# Antibody Fv variants against 4-carboxymuconolactone decarboxylase

Target, 4-carboxymuconolactone decarboxylase from Actinomycetes: MSTTPDPTAEPEAFTRGTELRRAVLGARHVERSIVPGAEPTDLQRLITEFGWGTVWARPGLARRERSIATVSMLIALNRPHELRIHLRGALNNGCTPAEIREVIVHAIPYCGFPAAIDANRVFEAVLADDEHV

Starting Fv, numbered sequentially along each chain: VH: EVQLVQSGAEVKKPGSSVKVSCKASGGSFSDYVVSWVRQAPGQGLEWMGGILPITGTANYAQKFQGRVTITADESTSTAYMELSSLRSEDTAVYYCARADYPDYGADSWGQGTLVTVSS VL: NFMLTQPHSVSESPGKTVTISCTRSSGRISYFDIYWYQQRPGSAPTTVIYRNDQRPSGVPDRFSGSIDSSSNSASLTISGLKTEDEADYYCQSEGNSFYAMVFGGGTKLTVL

Computed backbone of the complex, before any changes:
């Protein structure tokens, strides 16, 4: 005996991705990207379902270590807006400021001093922010 | 459980230097931060600096920059703190502590070394 | 730069509960691990809470730590106060540079 999936239900990957994205980046950040009650854009569906629900949800690397990897790549790509978001995510995932500082130092031999200096500037701004979710 | 044993009390004249040792036993040394914290009479705890023995990399509080030197010897599991150009306000108990690397919080403290600076 | 602010002193009777606050002046306290140290007169500090709410082996379970994000503070709570709990208590967070420690000003606990 089988049941027919509800055609109006969100895919399991979307639901799982939403929960994980909120846990890592914070509910307020997610709600700015996908307003409650509004239809997600195609990009937001892909971010949520594939980025979070499919990639981040994999058991072979824990969320904390995934945040470290993500921060490292964003430093190398010089993406300060996304870096700010994921630095907060790394702190939310249990990375300490000391550990994140080590990630920035580790970037020096691979990304150069300018990239590390820029990343450190973004990081100091994140640590100084005492209001945001 | 690690034990931190410091060198004995010292009486020093203004303008001289003091070097305090901190020997670790019964636990890991090289991959922990060894921190130096002082406490003037009736005052609180004040961080002076620290070292990671495995890399030999030290860092110091701005207040002590240029006067303090912290070193470590992995072969003897001993850290050293040297404070130069001593003043009467440097009279304090000097503590070493073993700090966990991820958060720099102390899990063990030395017994303290009283340094008295008097003319 | 930031400060950790503690009350200068607190007092309470044996058997009662006391809470010592540690308020961070800037940056979210929840991003940092908070340690608590006990220092009895004439003695070195000892760690009574690590990583916000964990007790080292040998520390009685009447010592507990917590974080309050809304007031940007940490708290040390000591229940079932005993006279041997009379000591100075310091909170500590990592500082803004490698290896750096930032201590609160300390709180003298008197058990009356």

All structures and effects on binding described here were computed, and none was measured in a laboratory.

## The light-chain loops

The first mutant combined light-chain Y31F and N96R. Y31 had rested against target L91, and N96 had grazed target R101. Honestly, the prediction looked like a step backward from the starting design, which remained the running best. The mutant could not be placed reliably on the target. Losing the hydroxyl or bringing a positive charge near target R101 may have hurt.

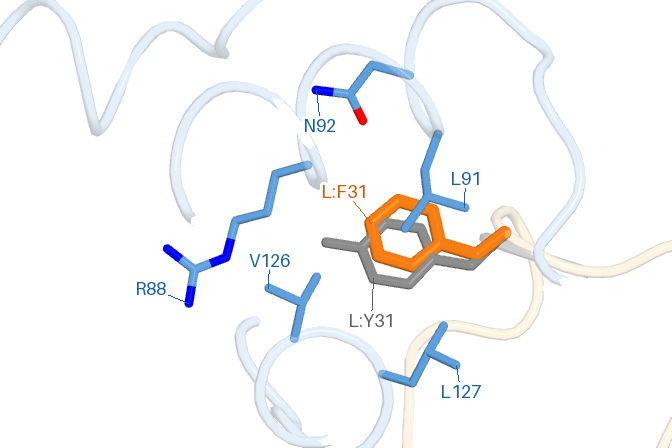
Light-chain Y31F near target R88, L91 and N92, with the old side chain gray, the new one orange and target residues blue. In every panel, a dashed line is a polar contact in that particular model; a bond that most other predictions lack is treated as absent in the text.

Light-chain D33Q replaced an aspartate that only brushed target T96. When it was introduced, predicted binding improved, and the change was carried forward. Glutamine touched T96 just as lightly, so the contacts did not explain the gain.

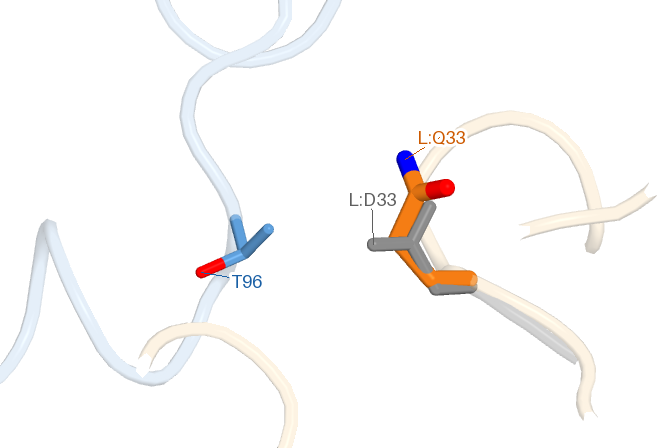
Light-chain D33Q beside target T96.

Light-chain Y31I exchanged the ring lying against target L91 for a branched aliphatic side chain. Carrying it, the Fv was predicted to bind far more weakly than the running best. No dependable pose emerged, but the result suggested that hydrophobicity alone was not enough here.

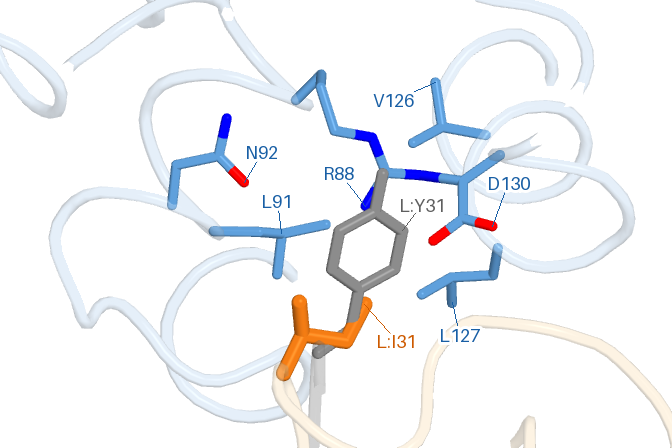
Light-chain Y31I among target R88, L91, N92 and L127.

Light-chain G27V added a side chain to a glycine whose backbone hydrogen-bonded to target D130. The predicted effect on affinity was beneficial, and this mutant became the running best. Valine only skimmed target L127, D130 and E131, but neighboring light-chain R28 gained a salt bridge and a backbone hydrogen bond to D130, while approaching the like-charged target R88. Backbone hydrogen bonds from heavy-chain P102 to target T96 and from light-chain N96 to target R101 were lost. Valine may have restrained the loop in a shape that presented R28 well.

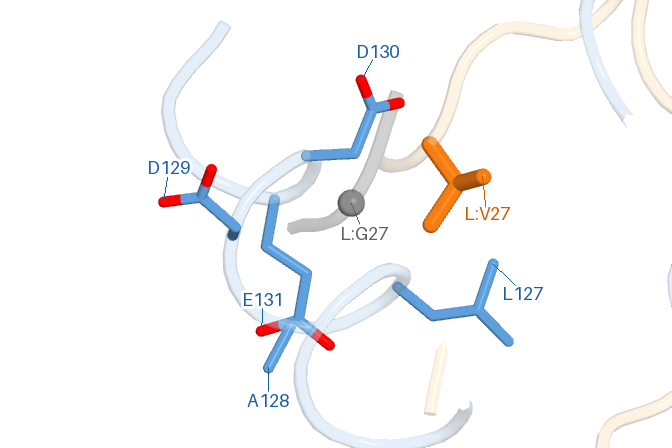
Light-chain G27V beside target L127, D130 and E131.

Light-chain Y31D and E94K came together. Y31 by now hydrogen-bonded to target R88 as well as touching L91. E94 lay against target P97 and A98, hydrogen-bonded to the A98 backbone and formed a salt bridge with R101. In the model, this looked like a large step backward, without a trustworthy pose. Removing the ring and reversing the charge facing R101 were both plausible causes.

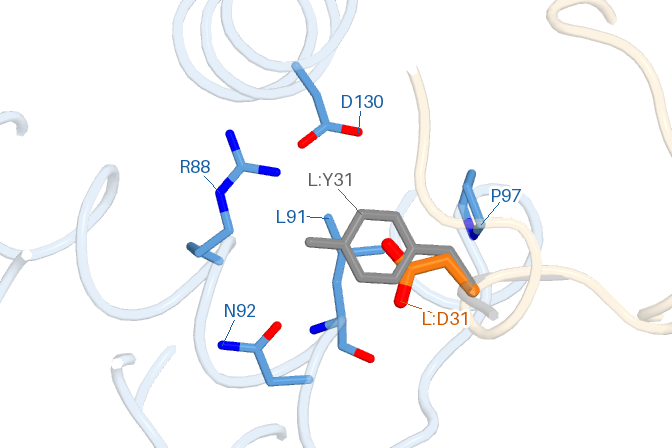
Light-chain Y31D, laid onto the earlier design's pose, near target R88, L91 and D130.

Light-chain R28Y replaced the arginine that sat near target R88 and held D130 through a salt bridge and a backbone hydrogen bond. When it was introduced, computed binding weakened sharply. The binding geometry was uncertain, though losing arginine's pairing with D130 was a likely reason.

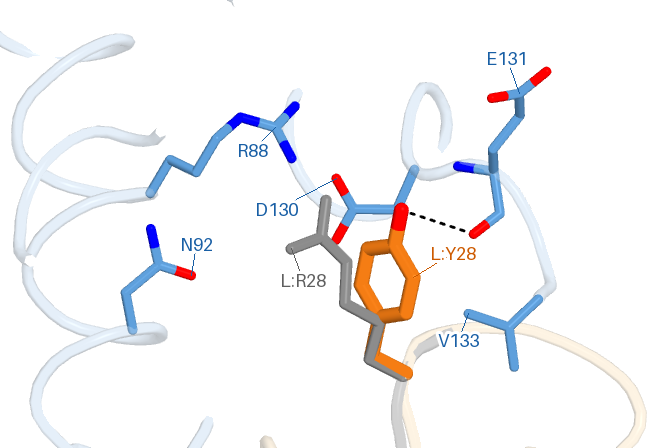
Light-chain R28Y near target R88, D130 and E131.

Light-chain N96Y enlarged a residue in marginal contact with target R101. With this change, the Fv was expected to be a much weaker binder than the running best. Y96 made a backbone hydrogen bond to R101 and reached target L127. However, light-chain R28 moved away from target R88 and lost its D130 salt bridge, and light-chain Y31 lost its hydrogen bond to R88. The added bulk probably disturbed the neighboring loop.

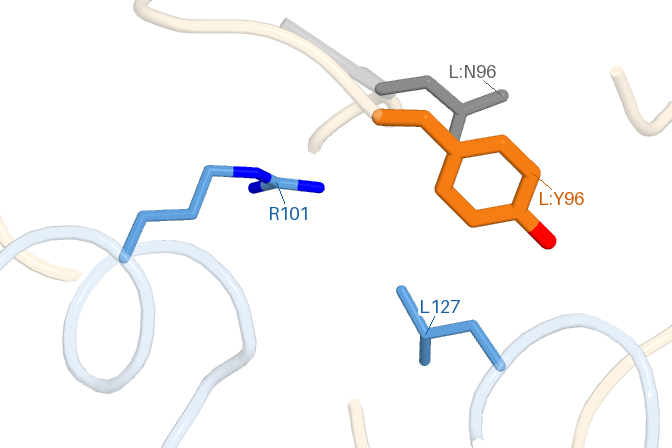
Light-chain N96Y with target R101 and L127.

Light-chain S26N and Y31A altered a serine touching target E131 and the tyrosine engaging target R88 and L91. The modelled effect on affinity was strongly detrimental, and the complex could not be positioned with confidence. Loss of the ring would fit the Y31I result, although S26N may have contributed.

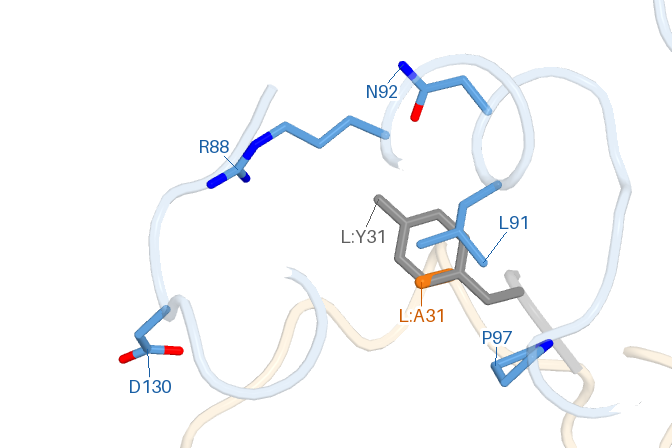
Light-chain Y31A near target R88, L91 and N92.

Light-chain R28K and F32W changed the arginine paired with target D130 and the phenylalanine resting on target P97. Honestly, the prediction looked like a major setback. K28 lost D130 and only grazed target N92 and V133, while W32 touched P97 and L127. Light-chain Y31 lost its hydrogen bond to target R88, although the backbone bonds from heavy-chain P102 and light-chain N96 returned. Lysine may have lacked the reach and geometry of arginine, but the two changes were not separated.

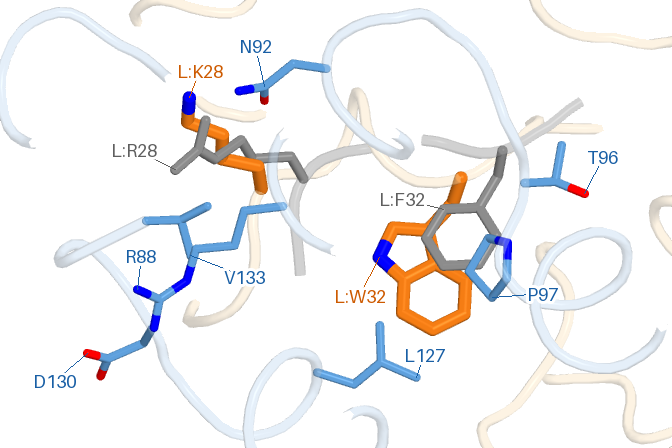
Light-chain R28K and F32W with target N92, P97, L127, D130 and V133.

## Heavy-chain CDR3 and light-chain CDR1

Heavy-chain P102R was paired with light-chain Y31W. The proline had leaned on target E99, and the tyrosine had contacted target R88 and L91. When both were introduced, predicted binding improved, giving a new running best.

R102 kept the E99 contact and made a backbone hydrogen bond to target T96. W31 spread across target R88, L91, V126, L127 and D130 and hydrogen-bonded to N92. Light-chain V27 settled against target D130 and light-chain N96 regained its backbone bond to target R101, while heavy-chain Y101 lost its packing and hydrogen bond with target E102. The indole plausibly filled a partly hydrophobic patch, and arginine may have suited the acidic E99, but neither could be credited alone.

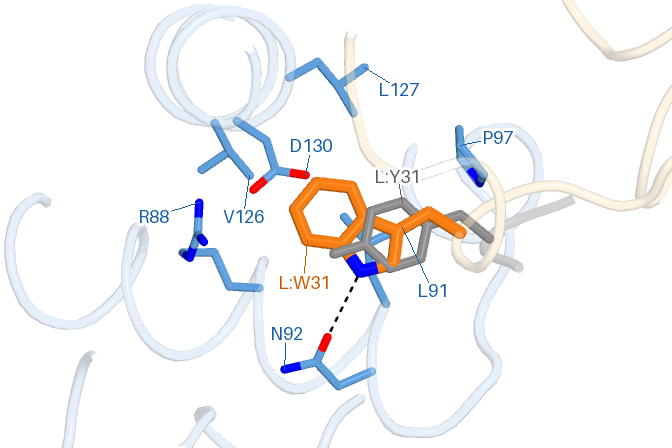
Light-chain Y31W among target R88, L91, N92, V126, L127 and D130.

Heavy-chain R102E and light-chain V27S replaced the arginine at target T96 and E99 and the valine against target L127 and D130. Carrying both, the Fv was predicted to bind far more weakly than the running best. Heavy-chain E102 kept the arginine's contacts but put a negative charge beside target E99. S27 traded its packing for a hydrogen bond to the L127 backbone, and light-chain R28 met target H132 but lost its D130 salt bridge. Charge repulsion, a shifted loop or both could have been responsible.

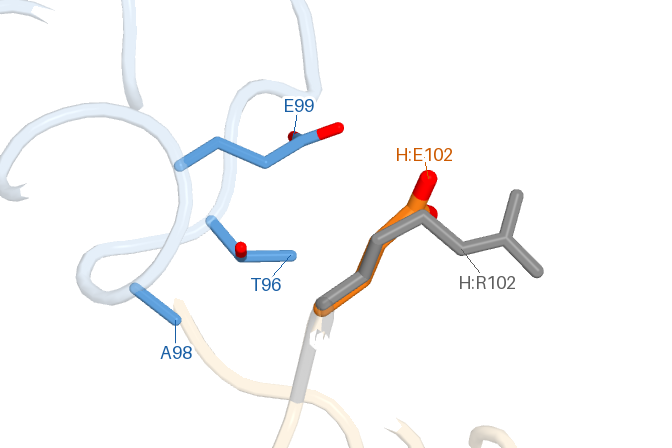
Heavy-chain R102E beside target T96, A98 and E99.

## Light-chain CDR3 and CDR1

Light-chain E94M and F98Q changed the glutamate bonded to target A98 and R101 and the phenylalanine lying across target R101 and V105. The expected effect on affinity was detrimental. M94 still rested on target P97 and A98 but made neither the hydrogen bond nor the salt bridge, and Q98 found no lasting contact. Losing either the polar bonds or the aromatic packing could have accounted for the decline.

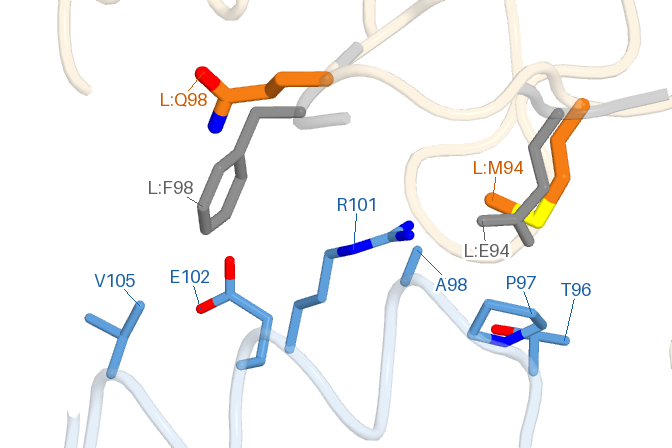
Light-chain E94M and F98Q with target P97, A98, R101 and V105.

Light-chain W31L replaced the tryptophan that spanned the patch around target L91 and hydrogen-bonded to N92. In the model, this mutant looked like a long step backward. Leucine retained only the L91 contact. Together with Y31I and the mutant carrying Y31F, this suggested that the site favored a broad aromatic ring, perhaps helped by a hydrogen-bonding group.

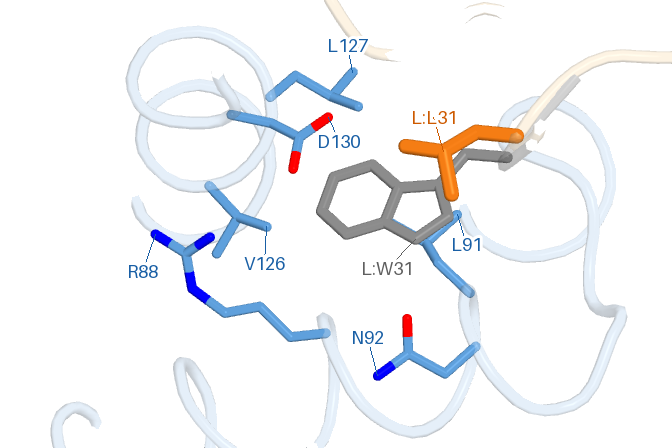
Light-chain W31L among target R88, L91, N92 and L127.

Light-chain R28Y was tried again, now alongside W31, replacing an arginine still bonded to target D130 and close to R88. When it was introduced, predicted binding again fell steeply. No reliable pose emerged, but tryptophan's wider contacts apparently could not make up for the arginine.

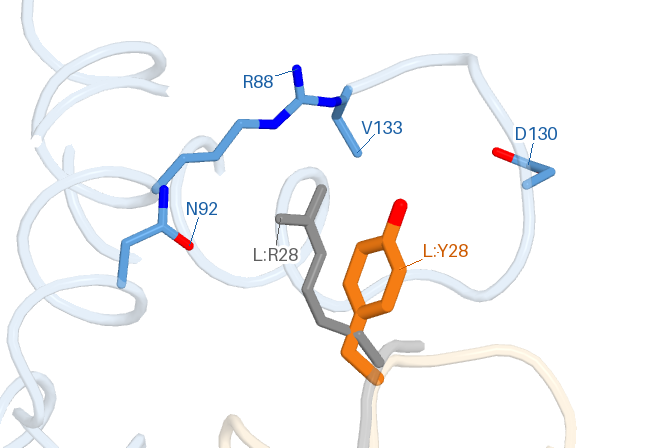
Light-chain R28Y near target R88, N92 and D130.

Light-chain E94F put a ring in place of the glutamate engaging target P97, A98 and R101. Carrying it, the Fv was predicted to be a far weaker binder than the running best. Its placement was uncertain, but phenylalanine could not supply glutamate's polar bonds and may also have crowded the site.

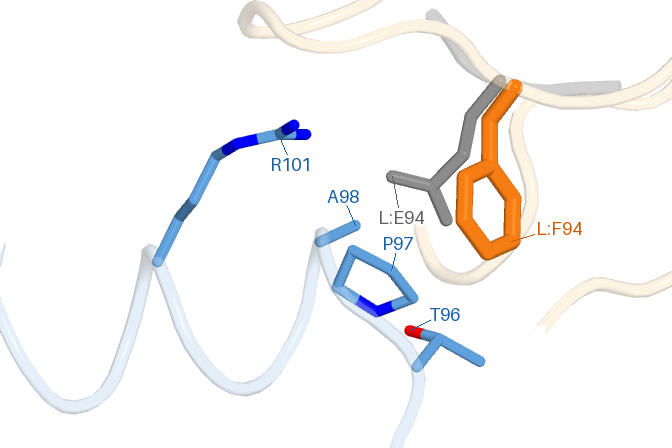
Light-chain E94F near target P97, A98 and R101.

## The whole interface

The overall best design carried light-chain G27V, Y31W and D33Q with heavy-chain P102R. It was predicted to bind far better than the start, with moderate confidence in its modelled interface.

Its sequence: VH: EVQLVQSGAEVKKPGSSVKVSCKASGGSFSDYVVSWVRQAPGQGLEWMGGILPITGTANYAQKFQGRVTITADESTSTAYMELSSLRSEDTAVYYCARADYRDYGADSWGQGTLVTVSS VL: NFMLTQPHSVSESPGKTVTISCTRSSVRISWFQIYWYQQRPGSAPTTVIYRNDQRPSGVPDRFSGSIDSSSNSASLTISGLKTEDEADYYCQSEGNSFYAMVFGGGTKLTVL

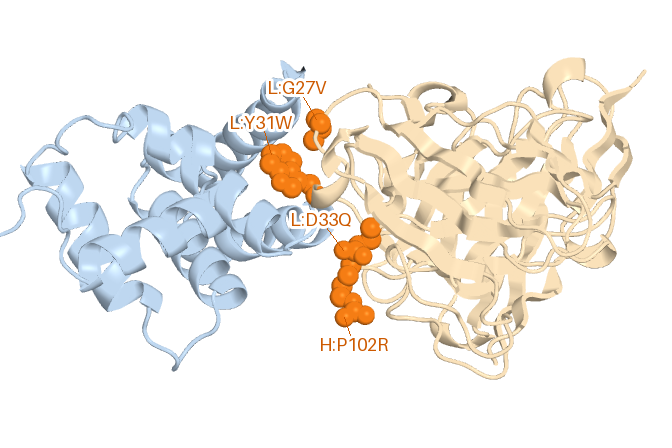
The final complex, with the target pale blue, the binder pale orange and side chains that differ from the start as orange spheres.

The predictions favored an interface carried mostly by the light chain: tryptophan at 31 over the patch around target L91, arginine at 28 paired with target D130, valine beside it at 27, and glutamate at 94 facing target A98 and R101. Glutamine was preferred to aspartate at light-chain 33, for no evident reason. Support for light-chain F32 on target P97, light-chain F98 on target R101 and V105, and heavy-chain R102 beside target E99 came only from paired changes.

The predictions argued against nonaromatic residues at light-chain 31, replacing light-chain R28 or E94, bulky side chains at light-chain 96 and, less certainly, a negative charge beside target E99.